The target was the bacterial transcription elongation factor GreA.

Target sequence: MEKKVIYLTKQGYELMRKELEHAKKILYEEIPEKLKASKISGGDLRENKEYMYLQSEQQYYEREVRRLTSILEAAQIIPEEEIAADEIGIGSSFILQDMEIMESGNFTLVSPAEVDLENGKISVASPVGKALIGKHEGDEIKVDLPWGTTHFRVIAINK

Starting binder: NHELKYTLMLIKLTEDYILILIEAVREGDEDGDEEAKAYNQTELAKAIALRDRLIRKARRLAQ

Predicted complex (target, then binder):
């Protein structure tokens, strides 16, 4: 069985640690308090929409805590001089060009918990995000999706 | 029109993200975890709503 090593800069590692801490706070502190309050005020718990949403949120953060913990346990922090600042990893900011539209934008590769596509925060877990890991300035990616192939080029990696 | 072209890029990226949410729903279904499936279906619905909003924005910009 081959273990996959996830290479991170120090900043990338700290970003994921903060995300894990945030997820743990929600999962172990905030959701239990809200669930307790929901039970006190509600009747049939299966019919209480607030309770059901909280259970769904709980399931999400349980998965995120497990996922983030697994990533951090597999992580190897590499000095910035060995992972040159010009390699995309989690937390990287870069300029990406769509080779079909010939338009560029500034994006950040983030954990799934921080996805915010309107603000350019791309999930590391998505097909495009996975293809960007380890890429350098000038590299291209092609991602085949059921609705077509996406072709991007990394124009610049911001410090 | 730069705003239109950038919006088209976001649509592509949102559709890319929708793919992993579809797989997450499938995983919950295969595991028999109805609560995880329902949560991921909610996240999927949010991503689809974003895509639809971006499509409407792109149409407005293309007028």
């Amino acid at each position: 069985m081959e273990k996959k090593v996830i290479y991170l800069t120090k900043q990338g590692y700290e970003l994921m640690r903060k995300e894990l801490e945030h997820a743990k706070k929600i999962l172990y502190e905030e959701i239990p308090e809200k669930l307790k309050a929901s039970k006190i005020s509600g009747g049939d718990l299966r019919e209480n929409k607030e309770y059901m949403y909280l259970q769904s949120e709980q399931q999400y953060y349980e998965r995120e805590v497990r996922r983030l913990t697994s990533i951090l346990e597999a992580a190897q922090i590499i000095p910035e001089e060995e992972i040159a600042a010009d390699e995309i990893g989690i937390g990287s900011s870069f300029i990406l060009q769509d080779m079909e539209i010939m338009e560029s934008g500034n994006f950040t590769l983030v954990s799934p918990a921080e996805v915010d596509l309107e603000n350019g925060k791309i999930s590391v877990a998505s097909p495009v995000g996975k293809a960007l890991i380890g890429k350098h300035e000038g590299d291209e990616i092609k991602v085949d999706l059921p609705w077509g192939t996406t072709h991007f080029r990394v124009i610049a990696i911001n410090k | 029109n730069h705003e239109l072209k950038y919006t088209l890029m976001l649509i592509k990226l949102t559709e890319d993200y929708i793919l992993i949410l579809i797989e997450a729903v499938r995983e919950g279904d295969e595991d028999g975890d109805e609560e995880a499936k329902a949560y991921n279906q909610t996240e999927l619905a949010k991503a689809i709503a974003l895509r639809d909003r971006l499509i409407r924005k792109a149409r407005r910009l293309a007028q």

Every structure and binding outcome described here was computed, not measured.

## Mutant 1

Binder His2 was swapped to Tyr and Lys5 to Ile. In the first helix, His2 had hydrogen-bonded to target Glu103, while Lys5 lay against Ile101 and Glu103. With both swaps in place, the binder was predicted to underperform the starting design, which remained the working design. Ile5 kept the same neighbours but Tyr2 found no steady partner, so the lost hydrogen bond may have mattered.

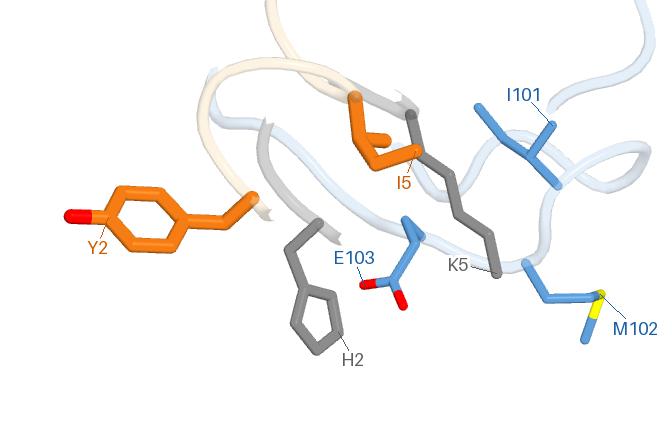
His2 to Tyr and Lys5 to Ile near target Ile101 and Glu103, with old side chains gray, new ones orange and target residues blue. Dashes in these pictures mark polar contacts in a single prediction; a bond that most other predictions lack is treated as absent in the text.

## Mutant 2

Binder Leu13, nestled among target Phe107, Ile122, Val128 and Phe152, was swapped to Tyr. This mutant likely ranked far below the working design as a binder. It could not be placed reliably, perhaps because the hydrophobic pocket could not accommodate a larger ring with a polar tip.

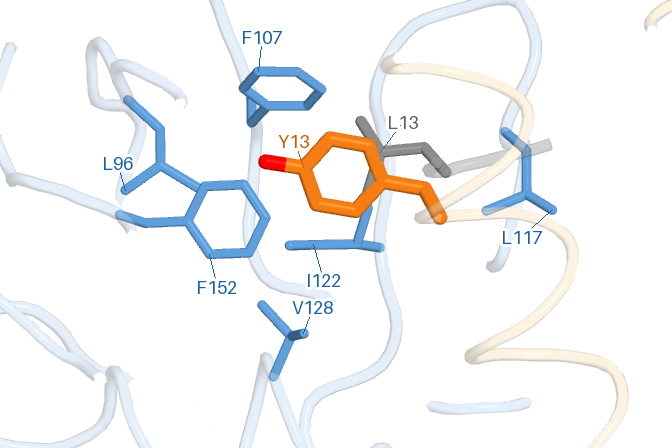
Leu13 to Tyr among target Phe107, Ile122, Val128 and Phe152.

## Mutant 3

The binder swaps were Met9 to Leu and Lys12 to Arg. Met9 had touched target Leu96, Asp98, Glu103, Ser104 and Phe107; Lys12 had formed salt bridges with Asp98 and Glu100. Carrying both swaps, the binder was expected to attach less firmly. Leu9 met target Asp98, Phe107 and Phe152, and Arg12 kept only the Asp98 bridge. Leucine's shorter reach may have contributed, though neither swap was tested alone.

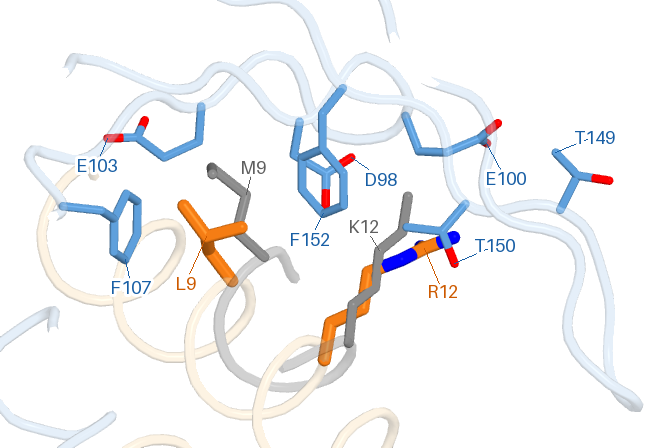
Met9 to Leu and Lys12 to Arg near target Asp98, Glu100 and Phe107.

## Mutant 4

Binder Met9 went to Ile and Leu13 to Lys; both had rested against the hydrophobic patch around target Phe107. With these in place, the binder was predicted to underperform the working design badly. No reliable binding mode emerged. Burying lysine's charge was a plausible cost, although Ile9 could have added to it.

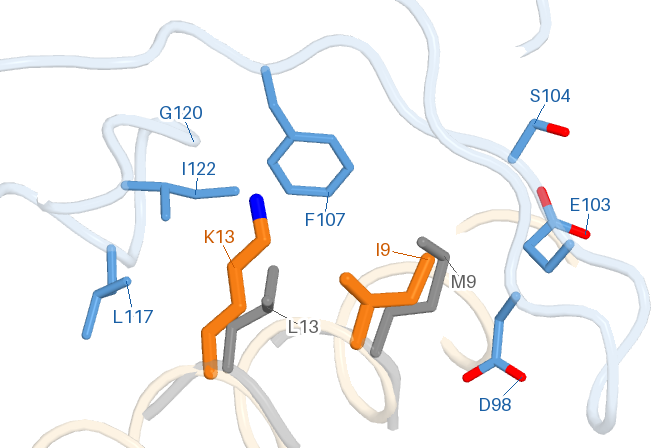
Met9 to Ile and Leu13 to Lys, laid onto the earlier design's pose, near target Phe107 and Ile122.

## Mutant 5

Binder Tyr6, beside target Gly105 and Phe107, went to Val, and binder Leu10, beside Phe107 and Glu118, to Met. The mutant likely ranked alongside the working design and was not kept. Val6 now touched target Glu103 and Met10 touched Leu117, suggesting that these positions could trade partners at little net cost.

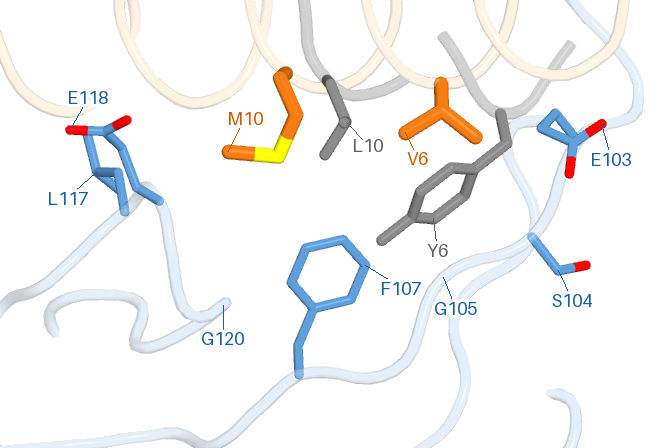
Tyr6 to Val and Leu10 to Met near target Glu103, Phe107 and Leu117.

## Mutant 6

Binder Lys12, the salt-bridge partner of target Asp98 and Glu100, was swapped to Tyr. Carrying it, the binder was expected to attach about as firmly, and Lys12 stayed. The tyrosine hydrogen-bonded to the backbone of target Val143 and lay against Leu145, Thr150 and Phe152, which probably offset the lost charge pairing.

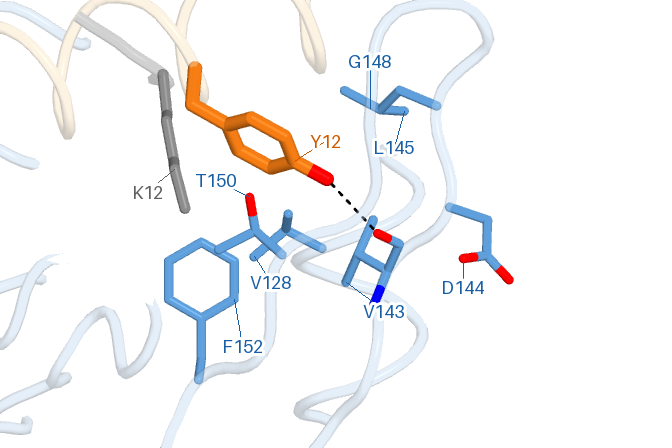
Lys12 to Tyr near target Val143, Leu145, Thr150 and Phe152.

## Mutant 7

The binder swaps were Tyr6 to Gln and Leu19 to Val. Tyr6 had touched target Gly105 and Phe107, and Leu19 had touched Leu145 and Trp147. With both in place, the binder was predicted to outperform the working design, and replaced it. Gln6 hydrogen-bonded to target Glu103, Val19 sat among Pro127, Pro146 and Trp147, and binder Ile18 also reached that tryptophan. The new hydrogen bond, a snugger fit of the compact valine, or both could explain the gain.

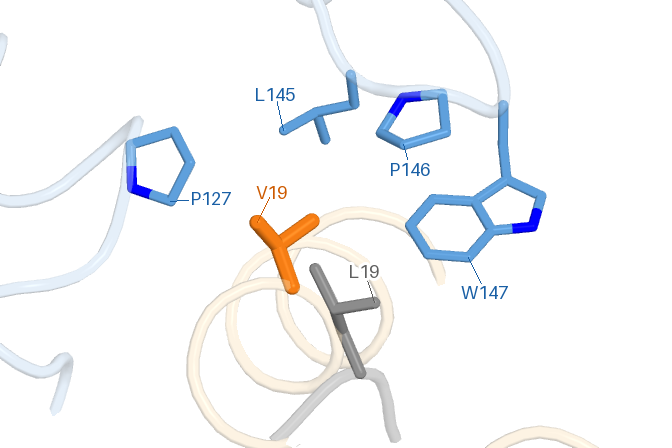
Leu19 to Val among target Pro127, Leu145, Pro146 and Trp147.

## Mutant 8

Binder Leu13 went to Arg and Asp16 to Ala. Leu13 had filled the pocket by target Phe107, while Asp16 hydrogen-bonded to Ser126 and the Val128 backbone. This mutant likely ranked far below the working design, and its placement was uncertain. A charge in the pocket and the removal of a hydrogen-bond acceptor were both plausible causes.

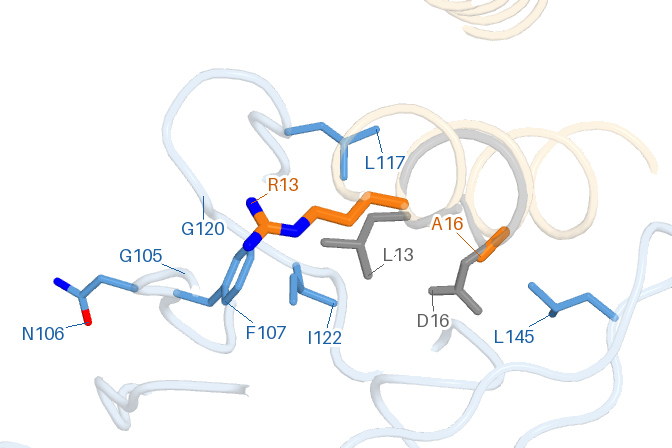
Leu13 to Arg and Asp16 to Ala, laid onto the earlier design's pose, near target Phe107, Ile122 and Leu145.

## Mutant 9

Binder Ile20, against target loop residues Ala125 and Ser126, was swapped to Met. Carrying it, the binder was expected to attach more firmly, and the swap was kept. Met20 had the same partners, while binder Arg51 newly touched target Trp147. The flexible, unbranched chain may have fitted better, but the contacts gave no clear explanation.

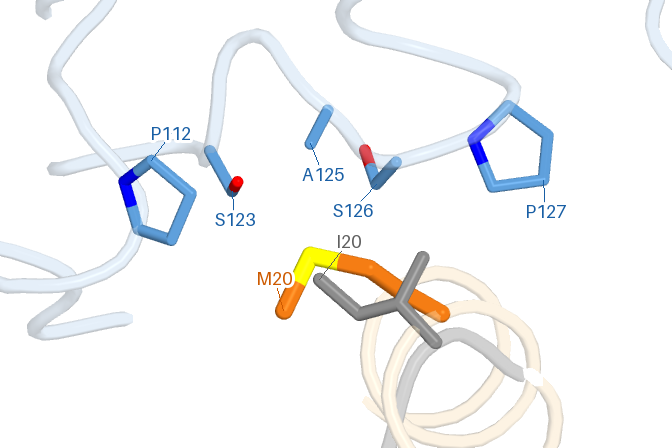
Ile20 to Met beside target Ala125 and Ser126.

## Mutant 10

Binder Tyr17, against target Val115 and Leu117, went to Leu, and binder Tyr39, against Arg67, to Trp. With these in place, the binder was predicted to roughly match the working design, which stayed unchanged. Both new residues kept those partners, suggesting that neither site specifically needed tyrosine.

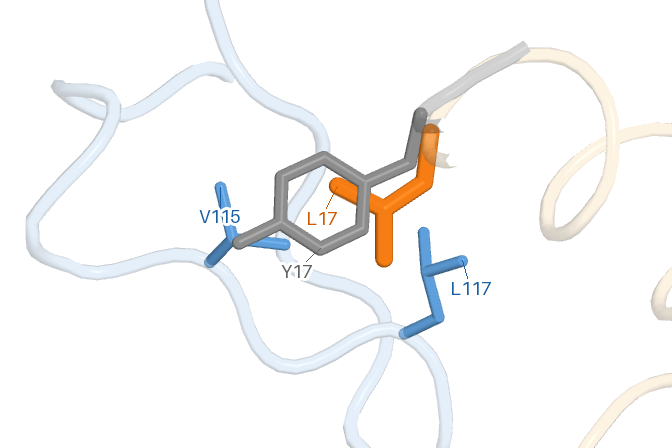
Tyr17 to Leu beside target Val115 and Leu117.

## Mutant 11

Binder Glu15, which leaned on target Trp147, was swapped to Gly. The mutant likely ranked level with the working design and was set aside. Glycine only grazed the ring, so the glutamate contact had probably contributed little.

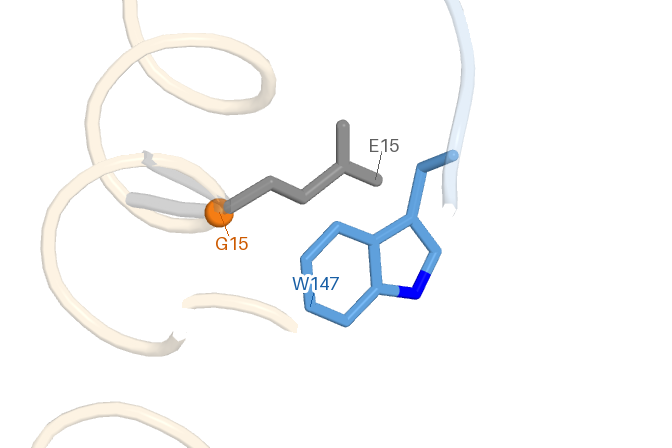
Glu15 to Gly beside target Trp147.

## Mutant 12

In the binder's second helix, Tyr39 went to Phe and Leu50 to Met; they had touched target Arg67 and Glu118, respectively. Carrying both, the binder was expected to hold about equally firmly, and neither was kept. The contacts persisted, as seemed reasonable for such conservative swaps.

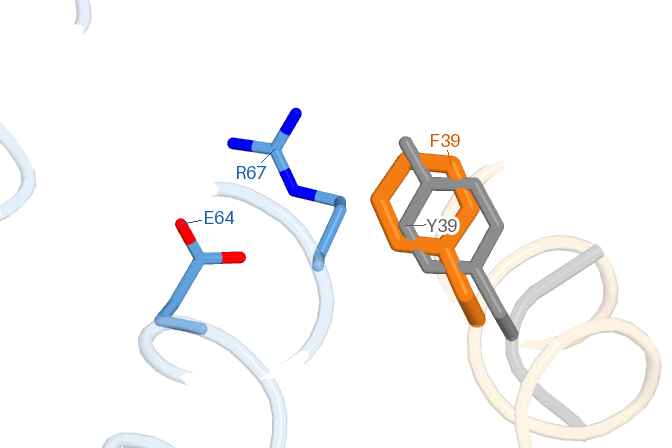
Tyr39 to Phe near target Glu64 and Arg67.

## Mutant 13

Binder Ala24 went to Phe and Gly28 to Ala; neither had touched the target consistently. With both in place, the binder was predicted to outperform the working design, and took its place. Phe24 reached target Pro112 and Ala125, and binder Met20 gained contact with Pro112 and Ser123. The ring probably extended the hydrophobic interface, while Ala28, still without a partner, may have steadied the helix. Their effects were not separated.

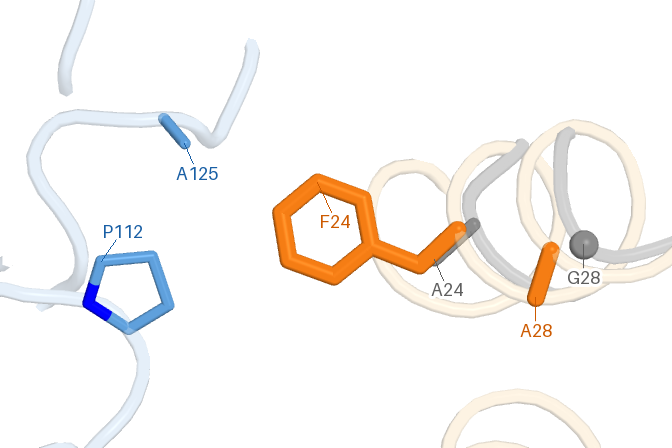
Ala24 to Phe and Gly28 to Ala, with target Pro112 and Ala125.

## Mutant 14

The binder swaps were Phe24 to Tyr and Leu50 to Val. Phe24 had covered target Pro112 and Ala125, while Leu50 by now only brushed Leu117 and Glu118. This mutant likely ranked below the working design. Tyr24 kept only target Pro112, Val50 made no lasting contact, and binder Thr14 lost target Leu117. The added hydroxyl may have suited the nonpolar patch poorly, though Val50 could also have mattered.

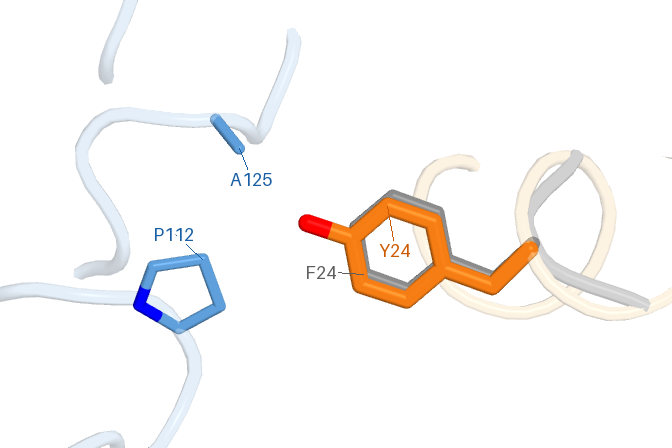
Phe24 to Tyr near target Pro112 and Ala125, with the old binder laid onto the new pose.

## Mutant 15

Binder Leu50, at the fringe of target Leu117 and Glu118, was swapped to Thr. Carrying it, the binder was expected to attach with similar firmness, and Leu50 stayed. Thr50 lost touch with the target, and binder Thr14 again left target Leu117. That these losses were tolerated pointed indirectly to Tyr24 as the previous mutant's problem.

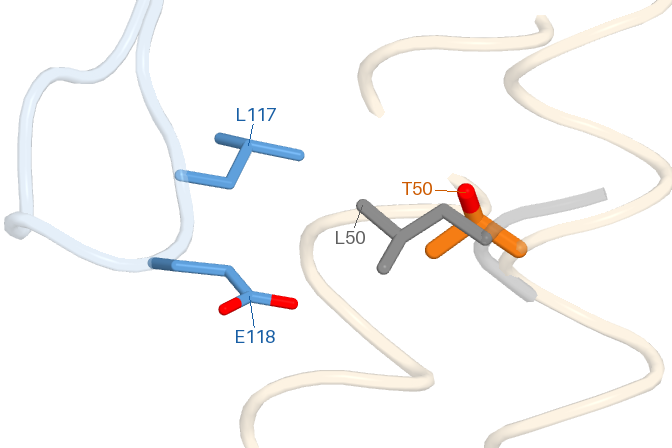
Leu50 to Thr near target Leu117 and Glu118.

## Mutant 16

Binder Asp16 went to Tyr and Met20 to Ser. Asp16 had hydrogen-bonded to target Ser126 and the Val128 backbone; Met20 had spanned Pro112, Ser123, Ala125 and Ser126. With both swaps in place, the binder was predicted to fall far short of the working design. Tyr16 made broad contacts, hydrogen-bonding instead to target Thr150 and the Val143 backbone, while Ser20 touched only Pro127. These apparently could not replace the aspartate's bonds, the methionine's packing, or both.

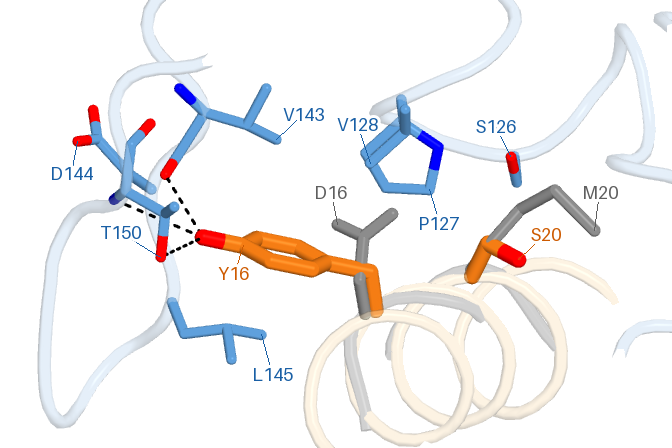
Asp16 to Tyr and Met20 to Ser near target Ser126, Pro127, Val143 and Thr150, with the old binder laid onto the new pose.

## The best design and what the predictions favored

Mutant 13 was the best design, predicted to rank far above the start. It carried Tyr6 to Gln, Leu19 to Val, Ile20 to Met, Ala24 to Phe and Gly28 to Ala.

Final binder: NHELKQTLMLIKLTEDYIVMLIEFVREADEDGDEEAKAYNQTELAKAIALRDRLIRKARRLAQ

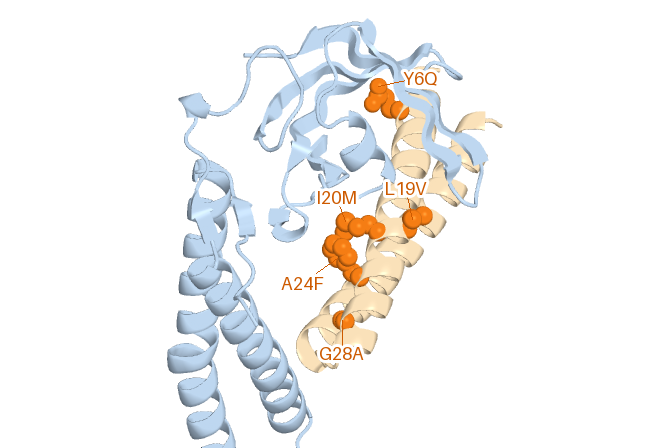
The final complex, with the target pale blue, the binder pale orange and side chains that differ from the start as orange spheres.

The predictions favored an interface carried mainly by the binder's first helix. At its centre, binder Leu13 filled the pocket of target Phe107, Ile122 and Phe152, flanked by a long, nonpolar Met9 and by an Asp16 that accepted hydrogen bonds from target Ser126 and the Val128 backbone. Further along, the favored binder had a compact Val19 by target Trp147, a flexible Met20 over Ala125 and Ser126, and a nonpolar Phe24 ring on Pro112. At binder positions 2 and 6, it had polar side chains able to hydrogen-bond to target Glu103. Of the retained swaps, only Met20 was tested alone.

Binder positions 10, 12, 15, 17, 39 and 50 tolerated at least some change. The predictions argued most strongly against tyrosine or a positive charge at position 13 and against mutants lacking Asp16, although the charged and Asp16 swaps always came with another. They also disfavored the pairs that removed His2, replaced Met9 or added a hydroxyl to Phe24.